The target is the tRNA-binding domain of methionine–tRNA ligase from Listeria monocytogenes serotype 4b. The site is a patch of beta strands bordered by loops and a helical segment, and the binder is a 120-residue nanobody.

Target sequence: DFDKIDLRVAEVKQVDKVKKADKLLCFQLDLGEGKLRQVLSGIAEFYQPEELIGKKVIVVSNLKPVKLRGLMSEGMILSGEKDGKLSVIEASSALPNGAKVK

Starting nanobody: QVQLVESGGGMVQPGGSLRLSCAASGFTFSEYNISWVRRAPGKGPEWVSVISSNGRRTSYADSVEGRFTISRDNAKNTLYLQMNSLKPEDTALYYCARNIYWDEDGDGYWGQGTQVTVSS

Co-folded model of the target and the binder:
């Protein structure tokens, strides 16, 4: 069953707020695939986009693409939440983009 | 009403340099990350670089890192791209962009572009 979930290290190259969707951020992620991967995440209430550029995050990379508010999302960024505090799960900068997480 | 106008393109020999500018109007420039994107003949858009709204964070595509430098002057509503050590593969139409999205359903704002041609 772990073979059904593919977790990868991704570097956040760009983040934008989504017009008319106050809670969404649109990420351009480098998973070492030769092009950036677009992923949407509902964490705008917890982050300003500029604080995320350059961070390494963990992405569920094998989800079927979904369309959210007119934009395609090709993954899910992992976050942790407890007691109203949310943070993205960050990977060590020593890990290369696209590294498998297990 | 959002306008982004690129300038500074031209023809240059390999190894040369160019500095691109992007003049922004119709929005509060200092509140947005702004990017350079390029489109080579026969290819789709390729993200080149982004600079954060306050100018303190930058990121680059691997193909240009170490050669290109993005900067901004929020007082002049202007974005810049200094391109050094240019290669023929840098030949492309260069756009500055607010909100960049990779599919046709995105709501990004892009300029008309400025042509950079690197050839001997």

All structures and binding changes here come from a computational model, and none is measured. Numbering runs sequentially along each chain and follows no antibody scheme. Substitutions are always in the binder, and the residues they contact belong to the target. Each variant is compared with the parent sequence, the best design up to that point.

The first variant combines N33I and S35T in CDR1 with S59D in CDR2. Asn33 hydrogen-bonds to the backbone of target Val15, Ser35 bonds to Gln14, and Ser59 rests against Lys13. With these substitutions, the binder is predicted to hold the target about as firmly, and the parent sequence stays. Ile33 lies against Pro49 and Glu50, Thr35 keeps the Gln14 bond, and Asp59 forms a salt bridge with Lys13 but sits near the like-charged Glu11. Gains and costs may cancel.

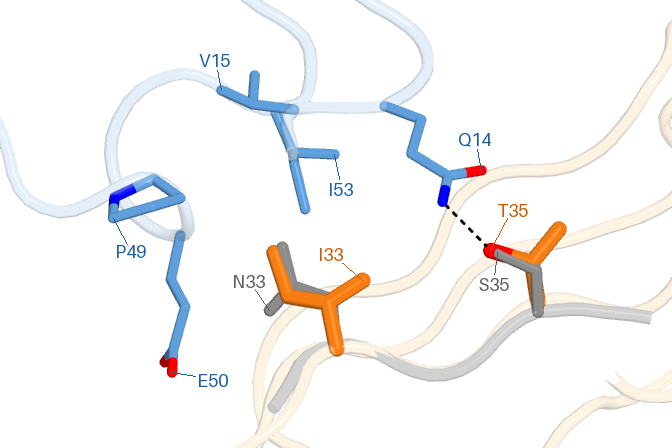
N33I and S35T near target Gln14, Val15, Pro49 and Glu50, with old side chains in gray, new ones in orange and target residues in blue. Dashes in these pictures mark polar contacts in a single prediction; only those that persist from model to model count as bonds in the text.

S52R in CDR2 comes with I100H and D107Q in CDR3. Ser52 contacts target Glu50, Ile100 touches Gln14 and bonds through its backbone to Asp16, and Asp107 meets Lys19. The set is predicted to be highly detrimental to binding and is dropped. The model cannot place this binder reliably. Crowding by arginine or the loss of a nonpolar contact could contribute, but the effects cannot be separated.

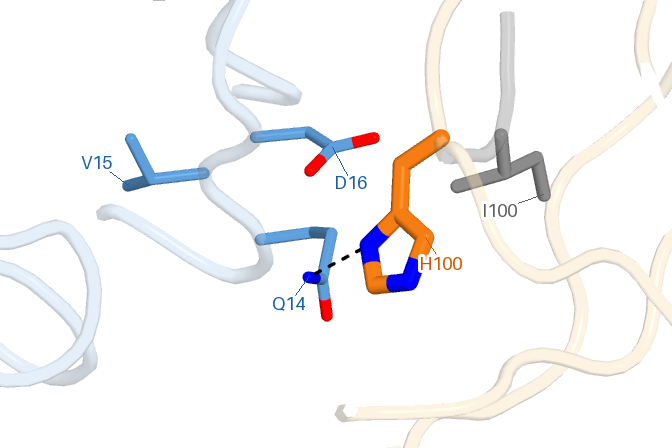
I100H beside target Gln14, Val15 and Asp16.

Consider R57K in CDR2, where arginine hydrogen-bonds to the backbone of target Glu50 and Ile53. Predicted affinity rises, and Lys57 enters the parent sequence. Lysine only grazes Glu50, Glu51 and Ile53, while binder Ser59 gains a bond to the Lys13 backbone. A slimmer side chain of the same charge may let neighboring residues settle better.

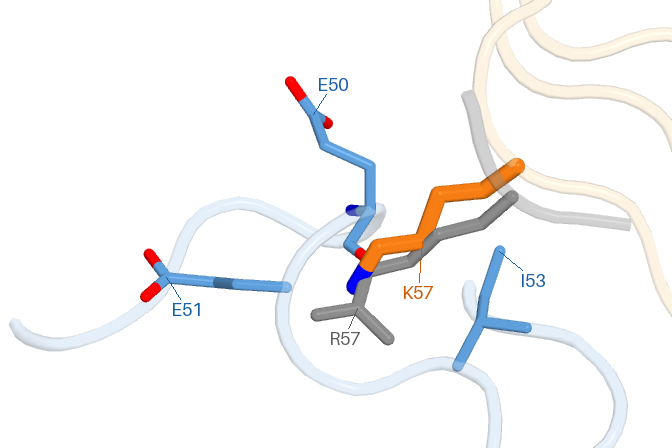
R57K beside target Glu50, Glu51 and Ile53.

The next variant joins S59V to D103F and D105Q in CDR3. Ser59 touches target Lys13 and bonds to its backbone, Asp103 lies against Gly70 and Leu71, and Asp105 brushes Gly70. The model marks this as probably a much worse binder, and it is set aside. No dependable binding arrangement emerges. Losing the serine hydroxyl is one possible cause, and adding a bulky ring is another.

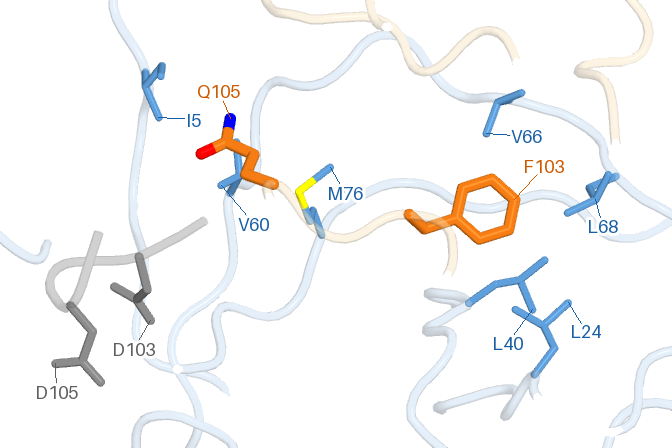
D103F and D105Q, with the old binder laid onto the new pose, near target Leu24, Leu40, Val66, Leu68 and Met76.

W102S replaces a CDR3 tryptophan that only skims target Gln28, Gln38 and Leu71. With serine, the binder is expected to hold on about as firmly, so the parent sequence is unchanged. Ser102 makes faint contact with Gly70 and Leu71, and a few contacts shift elsewhere. The large ring apparently contributes little.

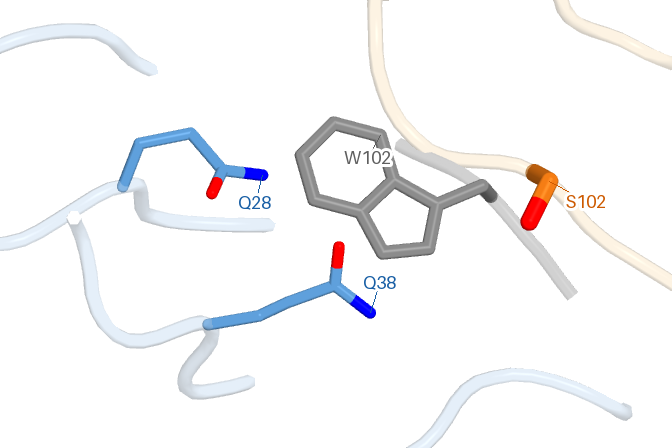
W102S beside target Gln28 and Gln38.

R98N alters the base of CDR3, where arginine has only marginal contact with target Asp16. It is predicted to be detrimental and is not kept. Asparagine is equally peripheral, and binder Tyr101 loses its Asp16 contact while other contacts form. These shifts do not clearly explain the result; arginine may help shape the loop.

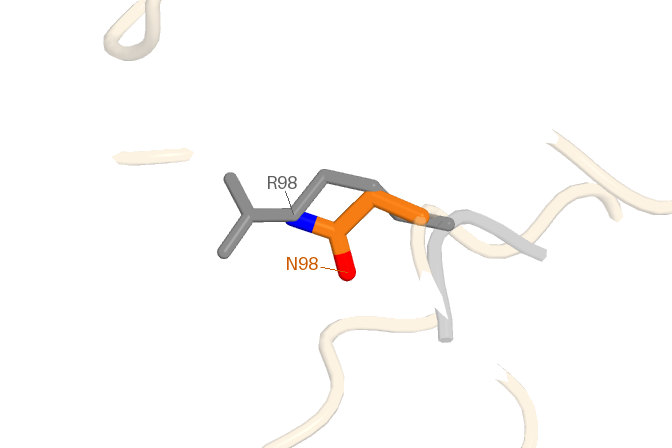
R98N, with no target residue close enough to be drawn.

Take S59Y, at the CDR2 serine that sits against target Lys13 and bonds to its backbone. Computed affinity falls sharply, and serine stays. The complex is too uncertain to read contacts from, but a position so near the target backbone plausibly has no room for a ring.

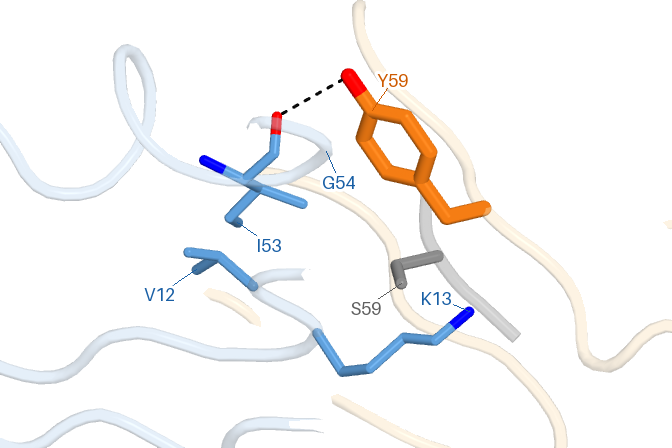
S59Y among target Val12, Lys13, Ile53 and Gly54.

S35H changes the CDR1 serine that hydrogen-bonds to target Gln14. The prediction is for a far worse binder, with no trustworthy pose, and the variant is discarded. Since threonine keeps that bond in the first variant, histidine may simply be too large.

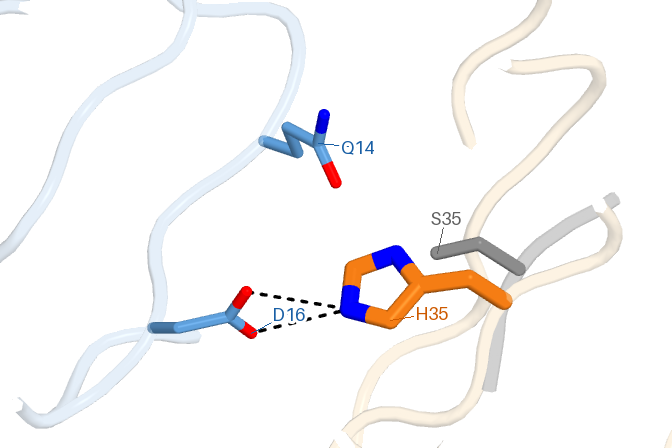
S35H beside target Gln14 and Asp16.

N99K, I100F and Y101F change consecutive CDR3 residues. Asn99 lightly touches target Asp16 and Lys17, Ile100 rests on Gln14, and Tyr101 lies against Asp16, Val18, Cys26 and Leu71. The modelled binder holds the target slightly less firmly, and the parent sequence stands. Lys99 makes only glancing contacts, Phe100 meets Gln28, and Phe101 loses the tyrosine's packing, merely brushing Gln28 and Gln38. Binder Ser35 also loses its Gln14 bond. These losses may outweigh new salt bridges from binder Glu104 and Asp105 to target Arg69 and Lys19.

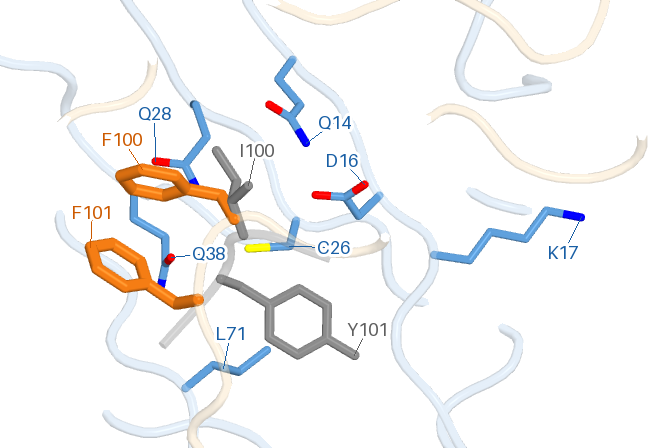
Y101F and I100F among target Gln14, Asp16, Cys26, Gln28, Gln38 and Leu71.

Another variant combines N33Q, N99E and I100F. In the parent sequence, Asn33 just reaches target Val15 and Pro49, Asn99 skims Asp16 and Lys17, and Ile100 contacts Gln14. The combination is predicted to benefit binding, and all three carry forward. Gln33 bonds to Asp16 and the Val15 backbone and touches Glu50, while Glu99 lies against Asp16. Phe100 rests on Gln28 and bonds through its backbone to Asp16 and Gln28. Binder Ser53 gains bonds to Glu50, although Ser35 loses its bond to Gln14. Glutamine's longer reach may help, but this variant isolates no single substitution.

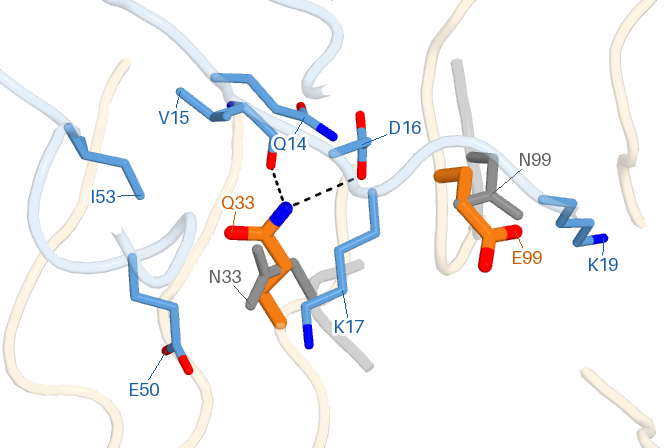
N33Q and N99E near target Val15, Asp16, Lys17 and Glu50.

Consider R98H, at the arginine that still scarcely reaches target Asp16. Predicted affinity is greatly lowered, and arginine is retained. The model finds no reliable placement for the binder. With asparagine also unfavorable, a role for Arg98 in supporting CDR3 seems plausible.

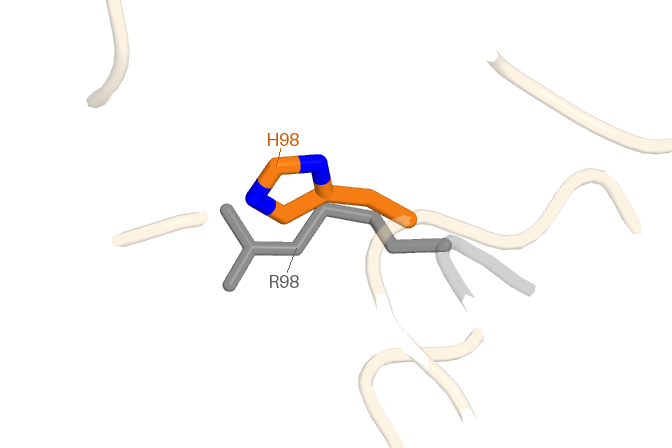
R98H, with no target residue near enough to show.

W102L replaces a tryptophan that now leans on target Gln38 and bonds to it through the main chain. The model rates this as probably a better binder, and Leu102 joins the parent sequence. Leucine keeps the main-chain bond and adds nothing new, so contacts do not explain the gain. A medium-sized nonpolar side chain may fit more comfortably than tryptophan while covering more surface than serine.

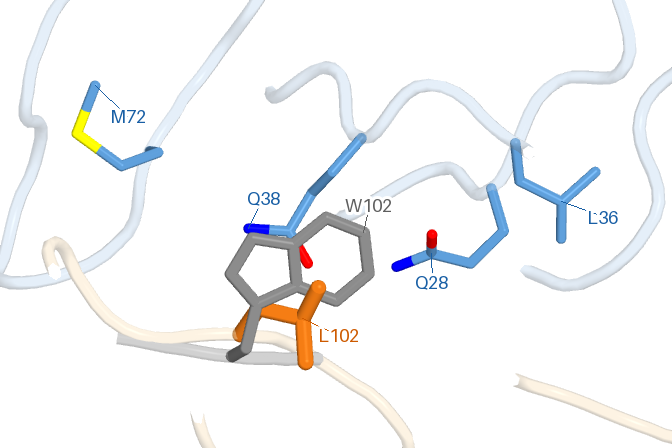
W102L among target Gln28, Leu36, Gln38 and Met72.

Q33A trims the CDR1 glutamine that bonds to target Asp16 and the Val15 backbone. With alanine, the binder is predicted to hold less firmly, so glutamine stays. Ala33 touches Glu50 but makes neither bond, which suggests that the amide contributes to the interface.

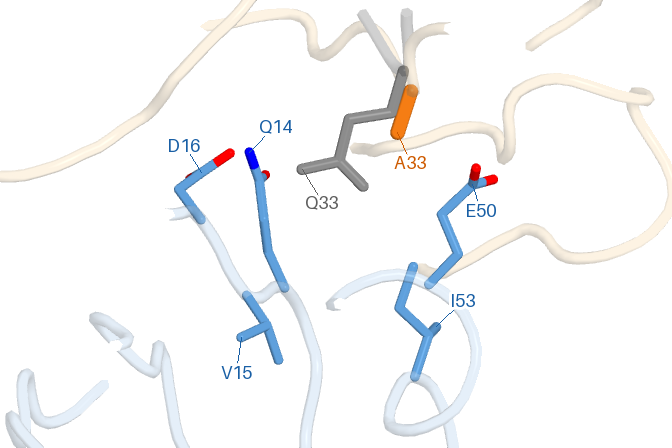
Q33A near target Val15, Asp16 and Glu50.

S53N alters a CDR2 serine that bonds to target Glu50 through both hydroxyl and backbone. It is predicted to harm binding and is left out. Asn53 hardly reaches Glu50, binder Ser52 loses its contact there, and binder Lys57 loses bonds to the Glu50 and Glu51 backbone. The larger side chain probably disturbs how CDR2 sits against the helix.

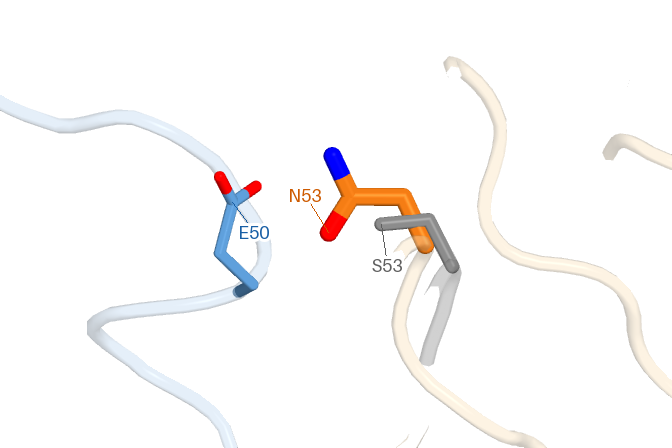
S53N beside target Glu50.

Now take Y101F alone, removing the hydroxyl from a CDR3 ring that lies against target Asp16, Cys26 and Leu71. Computed affinity is raised, and the substitution is kept. Phe101 retains the same contacts, so the hydroxyl may be a burden in this partly nonpolar spot. In the earlier variant containing Y101F the ring loses this packing, which suggests that the benefit depends on its neighbors.

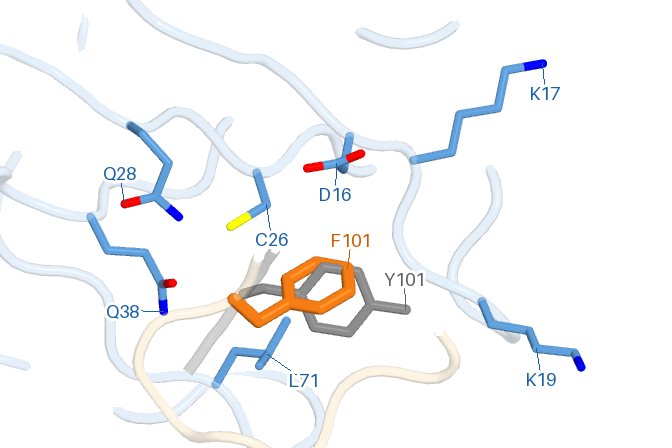
Y101F among target Asp16, Lys17, Cys26, Gln28 and Leu71.

The best design overall carries N33Q, R57K, N99E, I100F, Y101F and W102L. Its complex is confidently modelled, and it is predicted to bind far better than the starting nanobody.

Final sequence: QVQLVESGGGMVQPGGSLRLSCAASGFTFSEYQISWVRRAPGKGPEWVSVISSNGRKTSYADSVEGRFTISRDNAKNTLYLQMNSLKPEDTALYYCAREFFLDEDGDGYWGQGTQVTVSS

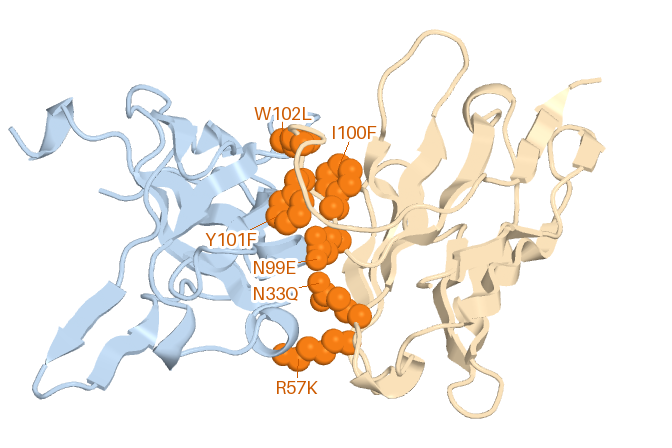
The whole final complex, with the target in pale blue, the binder in pale orange and side chains that differ from the start as orange spheres.

The predictions favor a binder that hydrogen-bonds along the target strand from Lys13 to Asp16, using glutamine at 33, small polar residues at 35 and 59, and framework Trp47 and Tyr60. Against target Glu50 and Glu51, they favor serine at 53 and lysine at 57. In CDR3, they prefer phenylalanine at 101 against target Cys26 and Leu71, and leucine at 102 beside Gln38. Binder Glu99 and Phe100 also line the interface, though they are supported only as part of a combination. The changes to avoid are rings at 35 or 59, alanine at 33, asparagine at 53, and replacement of Arg98, despite how little of the target it touches.